The target is the toxin CcdB from Reyranella.

Target sequence: MQLEVFANPLPRARRAFPYVVVLQSDISVQGSERIITFLAARSQVASVVGRLTPIVEFAGKEFVVLMPWMTSVPVSELRTPVADLRGFRDRIVDAIDWLFLDI

Starting nanobody sequence: QVQLVETGGGLVQAGGSLRLSCVASGGTASIIGTGWFRQAPGKERDFVAGIDYAFGSIYYQDSVKGRFTISRDNAKNTVYLQMNSLKPEDTAVYYCKALIASRGGKPGVSTVWGRGTLVTVSS

Predicted complex (target, then binder):
Amino acid sequence: MQLEVFANPLPRARRAFPYVVVLQSDISVQGSERIITFLAARSQVASVVGRLTPIVEFAGKEFVVLMPWMTSVPVSELRTPVADLRGFRDRIVDAIDWLFLDI
Amino acid sequence: QVQLVETGGGLVQAGGSLRLSCVASGGTASIIGTGWFRQAPGKERDFVAGIDYAFGSIYYQDSVKGRFTISRDNAKNTVYLQMNSLKPEDTAVYYCKALIASRGGKPGVSTVWGRGTLVTVSS
Repeated sequence: MQLEVFANPLPRARRAFPYVVVLQSDISVQGSERIITFLAARSQVASVVGRLTPIVEFAGKEFVVLMPWMTSVPVSELRTPVADLRGFRDRIVDAIDWLFLDI
Repeated sequence: QVQLVETGGGLVQAGGSLRLSCVASGGTASIIGTGWFRQAPGKERDFVAGIDYAFGSIYYQDSVKGRFTISRDNAKNTVYLQMNSLKPEDTAVYYCKALIASRGGKPGVSTVWGRGTLVTVSS
């Protein structure tokens, strides 16, 4: 499940943030919640993207990974993955490290 | 609410060893990383070592590489800093810091600091 992309299970946020990515390691998974963050289409981001908001790509489109917006959701809300971001792992790991150091 | 308590500080001679513990309590399932920072008198708080819980990545300040080891015992909600080959330059108050994800679909990340534990390395 780690680095798999899902449709955003939060209906009020889904228009602005159509997808979420799971960040929690499959080895460290406990309980019924999963740590996720939101993906926004690159075309909808007005500000300069930085190292806390890395860019990823799937289905021919660029997305911004909103690492400062991490949250948890019930695992039952994460049904069929629509993409896999394992090819962007280093970029996402780097953003976690910067988030940890900066805040 | 997550709370962090550091233990294991004390007085040690140069070349000696100490193990610091950072025990977390409260909503510990929301912690996504833990790190050690230190503050020497008159200086800013500086990064020492960190571990992220998502990927298990471990990071060290260059000056402590090979001497300090960070590790995690998830069952005890504890992160350790093993400090070997201590130098007088390592004298500082050591703080642990946790990075906390929000819950229930509410976006956001916050941090929590411990109160600190004093490490004094005498020559």

Every structure and every change in binding described here is a computed prediction, and none has been measured.

## Design 1: I32T+A101G

The predicted binding call for I32T+A101G is a large loss. In the starting nanobody, Ile32 in CDR1 rests against the target's Ile35 and Met70, and Ala101 in CDR3 touches the same methionine. With both replaced, the nanobody has no reliable placement on the target. Each replacement removes nonpolar surface from a greasy patch, so either could be responsible. The starting sequence remains the current lead.

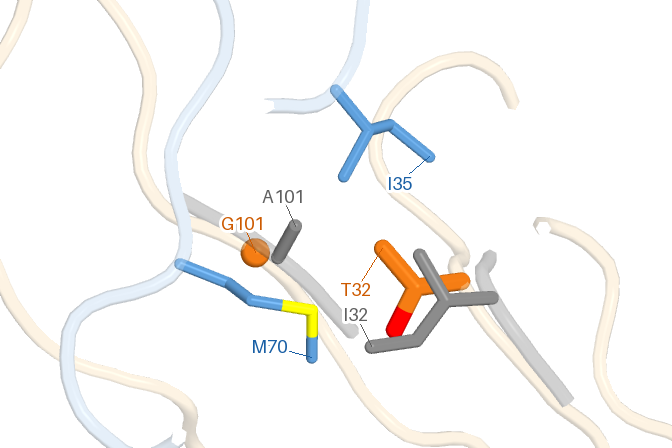
I32T+A101G beside target Ile35 and Met70, with old side chains in gray, new ones in orange and target residues in blue. Throughout, dashed lines are the polar contacts of just the one model drawn; only those that persist from model to model count as bonds in the text.

## Design 2: V109D

V109D, compared with the current lead, is predicted to reduce affinity sharply. The binder's Val109, in CDR3, nestles among target Pro68, Met70, Leu99 and Ile103, and forms a backbone hydrogen bond with that proline. The aspartate version yields no convincing complex, probably because burying a charge among nonpolar side chains strips away its water with nothing to compensate.

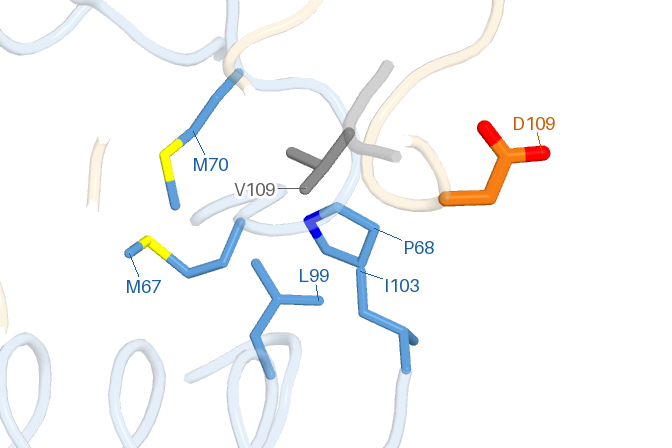
V109D laid onto the earlier pose, near target Pro68, Met70, Leu99 and Ile103.

## Design 3: L99W+P107L

With L99W+P107L, modelled binding suffers badly. In the binder's CDR3, Leu99 meets the target's own Leu99, Phe100 and Ile103, while binder Pro107 lies against target Phe38 and Trp69. The variant finds no dependable fit. Tryptophan may be too bulky, or the loop may miss proline's rigidity, but this pair cannot separate the two effects.

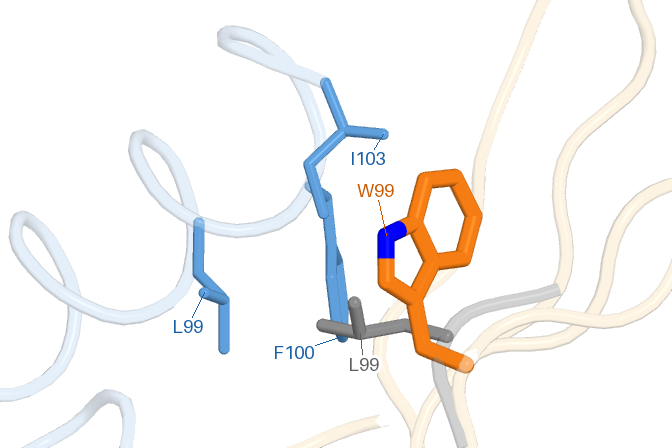
L99W beside target Leu99, Phe100 and Ile103.

## Design 4: K97I

I'd call K97I a heavy loser for predicted binding. The binder's Lys97, at the base of CDR3, donates hydrogen bonds to the backbone of target Phe100 and Ile103. Isoleucine's side chain cannot do that, and the binding geometry becomes uncertain. Even this oily end of the target seems to need a polar partner for its backbone oxygens.

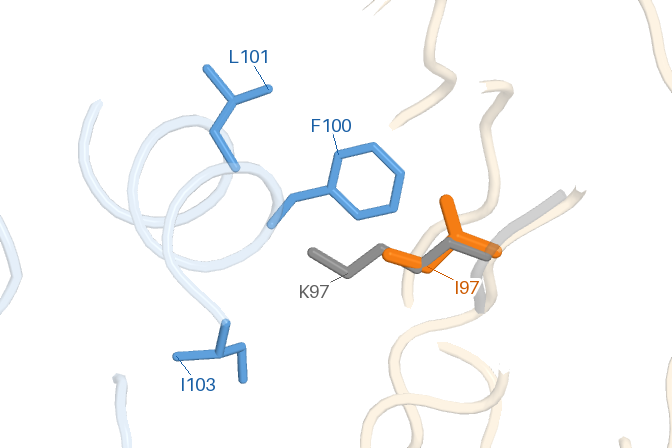
K97I laid onto the earlier pose, near target Phe100, Leu101 and Ile103.

## Design 5: G104L+G108I

For G104L+G108I, the computed call is a large loss. In the binder's CDR3, Gly104 only grazes target Thr71 and Ser72, whereas Gly108 pairs backbone to backbone with target Met70. No trustworthy arrangement emerges once both carry side chains. Glycine permits tight turns and close backbone approach, which the loop may need at one or both sites.

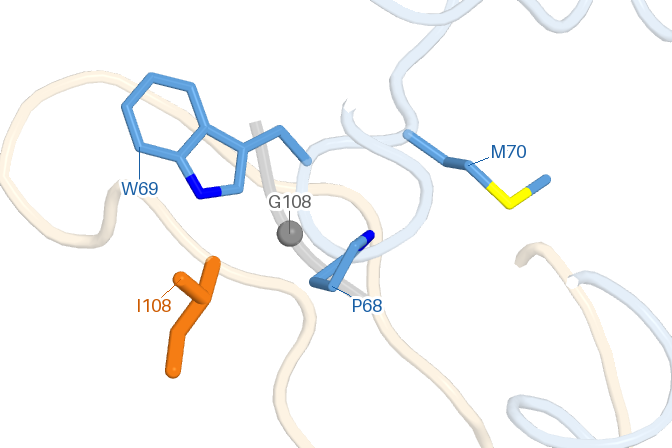
G108I beside target Pro68, Trp69 and Met70.

## Design 6: A54H+S102N

A54H+S102N is predicted to enhance affinity greatly over the current lead. In the binder's CDR2, Ala54 uses its backbone to hydrogen-bond with target Gln2 and Ser25. His54 keeps the Gln2 bond, bonds to the Ser25 backbone and adds packing against target Gln24. Next door, binder Phe55 gains a backbone hydrogen bond to target Arg89.

In CDR3, Asn102 gives up the bonds that Ser102 makes to target Thr71 and Ser72, and some packing on target Ile35, Phe38 and Ile96 also goes. Histidine's polar ring looks the likelier source of the gain, though neither replacement is tested alone. Both carry forward.

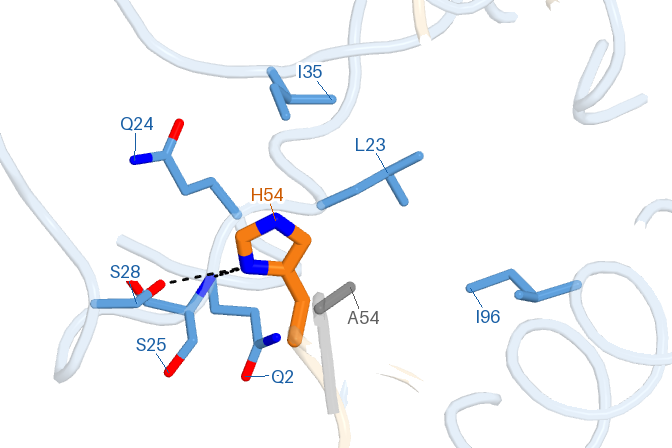
A54H among target residues including Gln2, Gln24 and Ser25.

## Design 7: G105Y

When it comes to G105Y, expected binding suffers severely. The backbone of binder Gly105, in CDR3, hydrogen-bonds with Thr71 and Ser72 on a target strand. With tyrosine there, no clear docking is found. A side chain plausibly keeps the loop from lying close to that strand.

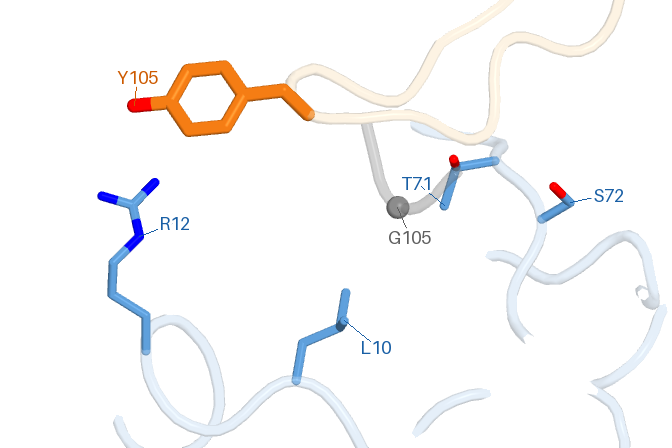
G105Y laid onto the earlier pose, near target Leu10, Arg12, Thr71 and Ser72.

## Design 8: F55Y+S57T

I'd call F55Y+S57T a big loser for modelled binding. The binder's Phe55, in CDR2, sits in a pocket formed by target Gln2, Leu3, Arg89, Val93 and Ile96, while binder Ser57 just brushes Val93. The variant cannot be placed with confidence. I suspect tyrosine's hydroxyl fits poorly in this largely nonpolar pocket, although the threonine may contribute.

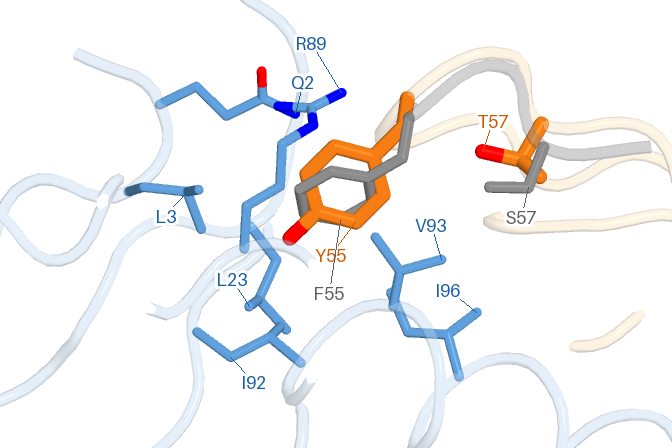
F55Y+S57T among target residues including Leu3, Arg89, Val93 and Ile96.

## Design 9: H54N+G56P

The predicted verdict on H54N+G56P is a large loss. In CDR2, the binder's His54 engages target Gln2, Gln24 and Ser25, while binder Gly56 makes no lasting contact. Replacing both leaves the complex poorly defined. Asparagine may not reproduce the ring's packing, or proline may distort the turn that presents binder Phe55.

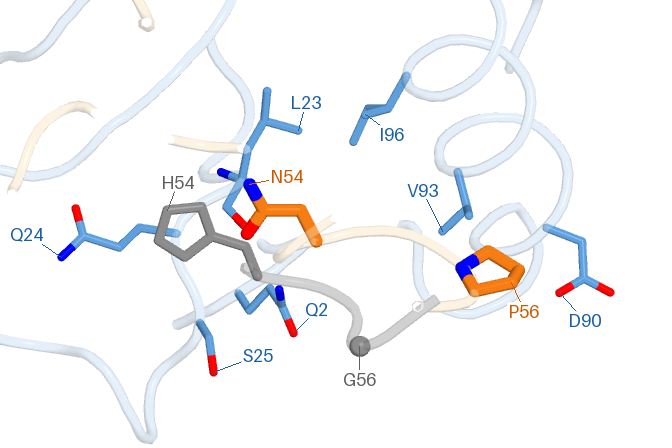
H54N+G56P laid onto the earlier pose, near target Gln2, Gln24, Ser25 and Val93.

## Design 10: Y59H

Y59H, set against the current lead, is predicted to enhance affinity. The binder's Tyr59, in CDR2, bonds to target Asp97 in the starting design but hardly touches it in the current lead. His59 restores both hydrogen bonding and packing, suggesting that a shorter donor is better placed for this carboxylate.

Elsewhere, binder Ile32 regains target Ile35 and binder Phe55 reaches target Leu23. The gain comes despite binder Arg103 losing a salt bridge with target Glu33, and binder Asp52 sitting near the like-charged Asp97. His59 joins the current lead.

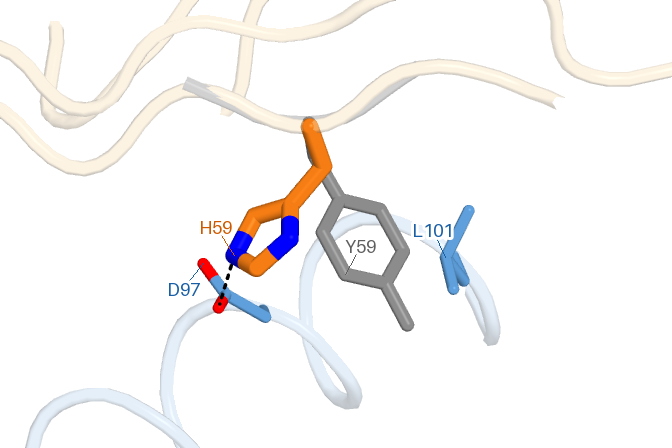
Y59H beside target Asp97 and Leu101.

## Design 11: K97L+L99F

With K97L+L99F, computed binding suffers greatly. The binder's Lys97 and Leu99 work side by side in CDR3, the first bonding to the backbone of target Phe100 and Ile103, the second packing against those residues. The variant has no credible bound position. Losing the lysine's amine could be enough, as K97I suggests, so phenylalanine's own effect is unknown.

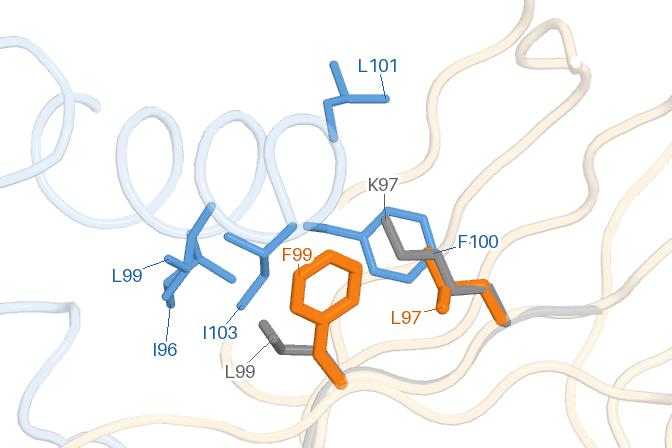
K97L+L99F laid onto the earlier pose, near target Leu99, Phe100 and Ile103.

## Design 12: K106R

I'd call K106R neutral for predicted binding. The binder's Lys106, in CDR3, hydrogen-bonds to target Thr71 through its backbone, and arginine does the same. Swapping one long, positive side chain for another probably matters little to a main-chain contact. The current lead keeps lysine.

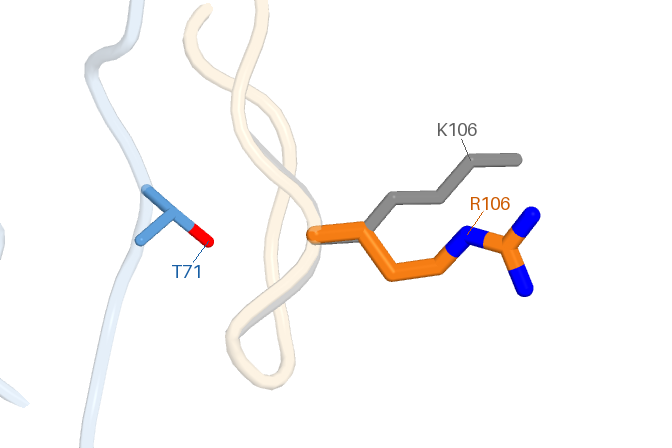
K106R beside target Thr71.

## Design 13: A101T+P107Q

The modelled binding call for A101T+P107Q is a loss. In the binder's CDR3, Thr101 trades alanine's packing on target Met70 for contact with Ile35 and hydrogen bonds to the Met70 and Thr71 backbone. Binder Gln107 keeps proline's contact with target Trp69 and adds Phe38.

Those new contacts do not explain the decline. The cost may lie in a more flexible loop, or in packing lost nearby, as binder Ile32 leaves target Ile35 and binder Val109 stops resting on target Pro68.

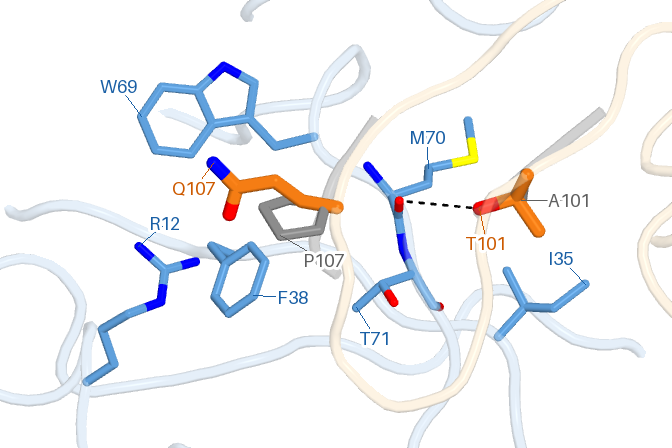
A101T+P107Q beside target Ile35, Phe38, Trp69, Met70 and Thr71.

## Design 14: H59N

H59N is predicted to roughly preserve the current lead's affinity. Asparagine at this CDR2 position keeps the hydrogen bond to target Asp97 but loses histidine's packing against it. That suggests the bond matters more than the ring. Histidine stays in the current lead.

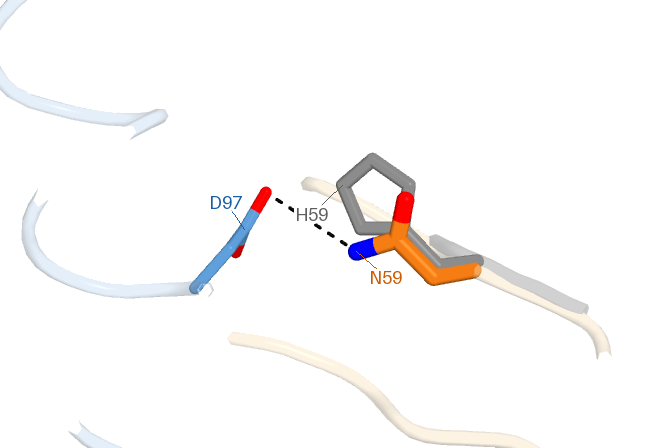
H59N beside target Asp97.

## Design 15: G105D

As for G105D, predicted binding suffers heavily. The binder's new Asp105 forms a salt bridge with target Arg12, but glycine's backbone bonds to target Thr71 and Ser72 disappear. So do those from its CDR3 neighbors, Gly104 and Lys106. The charge pair apparently cannot repay the loop's lost hold on the strand. Together with G105Y, this points to a need for glycine.

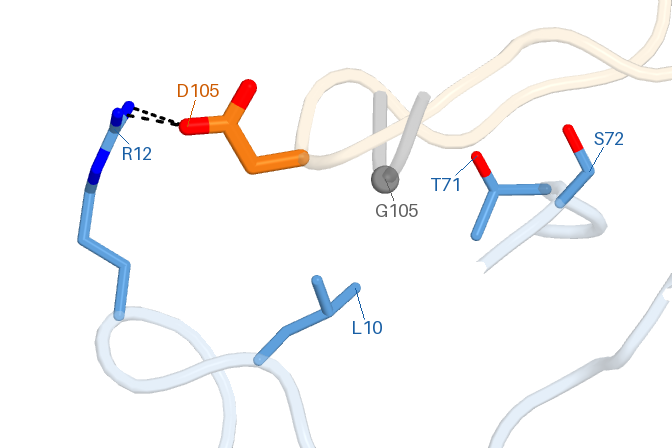
G105D beside target Leu10, Arg12, Thr71 and Ser72.

## Design 16: F55L+V109I

I'd call F55L+V109I a loser for expected binding. The binder's Leu55 stays in phenylalanine's pocket, gaining target Ile92 but no longer packing against Leu23 or Arg89. Binder Ile109 keeps valine's nonpolar partners but loses the backbone bond to target Pro68. The binder's framework residues Phe37 and Phe47 also slip off target Phe100. Both replacements are hydrophobic, so shape seems to matter at one site or both.

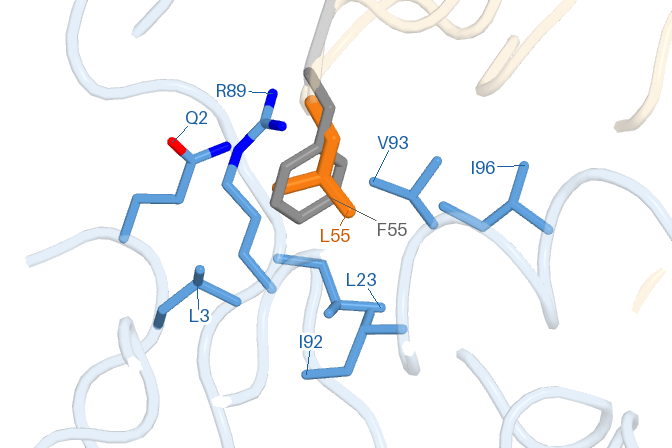
F55L among target residues including Leu3, Leu23, Arg89, Ile92 and Ile96.

## Design 17: G33V+R103L

The computed binding call for G33V+R103L is a gain. In the binder's CDR1, Gly33 scarcely reaches target Phe100, whereas Val33 packs against it. In CDR3, Arg103 only skims target Glu33, Thr71 and Ser72, whereas Leu103 settles onto target Ile35 and Ser72. Binder Asn102 also picks up a backbone bond to target Thr71, and binder Pro107 regains target Phe38.

Each replacement turns a marginal contact into nonpolar packing, so either or both may help. They enter the current lead together.

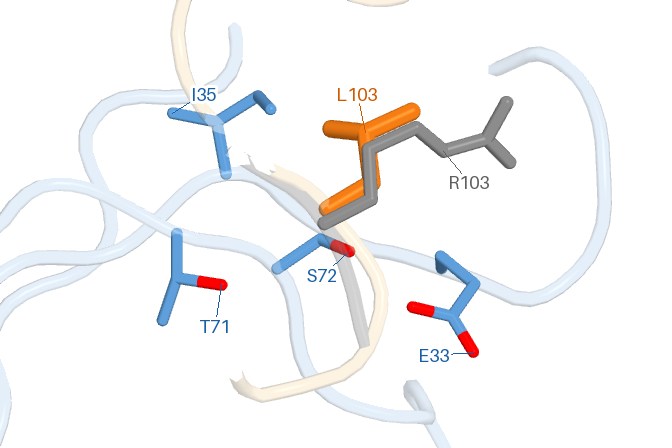
R103L beside target Glu33, Ile35, Thr71 and Ser72.

## Design 18: V33Y+G108Y

V33Y+G108Y, compared with the current lead, is predicted to reduce affinity steeply. The binder's Tyr33 still meets target Phe100, but Tyr108 loses glycine's backbone bond to target Met70 and finds no stable contact of its own. Some CDR2 packing on target Leu23 and Ser25 goes too. Position 108 is the stronger suspect, echoing Design 5, though it is never changed alone.

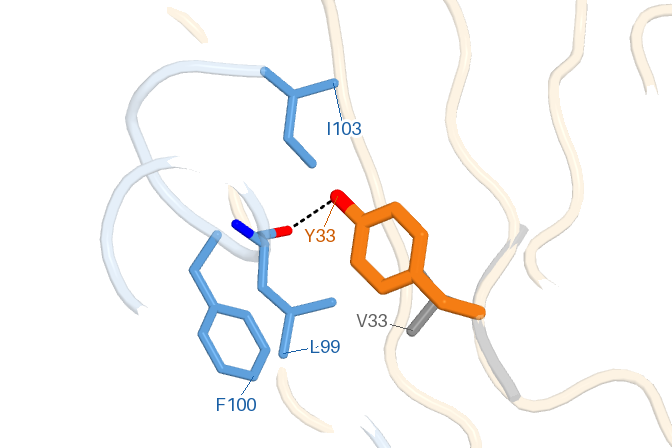
V33Y near target Leu99, Phe100 and Ile103, with the old binder laid onto the new pose.

## The resulting nanobody

The best overall is Design 17, which carries G33V+A54H+Y59H+S102N+R103L. It is predicted to bind far better than the start, with a confidently modelled interface.

Final sequence: QVQLVETGGGLVQAGGSLRLSCVASGGTASIIVTGWFRQAPGKERDFVAGIDYHFGSIHYQDSVKGRFTISRDNAKNTVYLQMNSLKPEDTAVYYCKALIANLGGKPGVSTVWGRGTLVTVSS

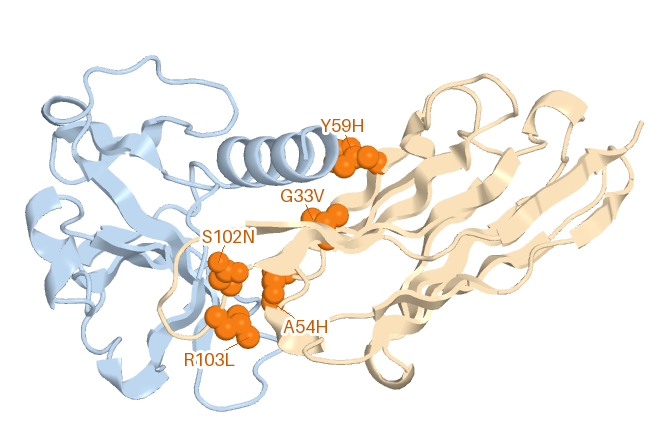
The final complex, with the target in pale blue, the binder in pale orange and side chains that differ from the start as orange spheres.

## What this target wants

The predictions favor well-fitted nonpolar side chains over the target's Met70, Leu99, Phe100 and Ile103. The binder supplies them through Ile32, Val33, Phe37, Phe47, Leu99, Ala101 and Val109, with Leu103 covering target Ile35 and Pro107 meeting target Phe38 and Trp69. Amid this packing, binder Lys97 is worth keeping for its bonds to the target's backbone.

In CDR2, they favor Phe55 in the pocket around target Leu3, Val93 and Ile96, and His54 beside target Gln24 and Ser25. Binder position 59 does best with a compact hydrogen-bond donor, histidine or asparagine, facing target Asp97.

Along target Pro68 to Ser72, they favor close backbone contact from CDR3, with glycine at binder position 105 and probably 108. They disfavor a charge at binder position 109, a nonpolar replacement at 97, and trading backbone bonds for a salt bridge. Aromatic bulk at binder position 99 and substitutes for Phe55 also look risky, though that evidence comes only from paired replacements.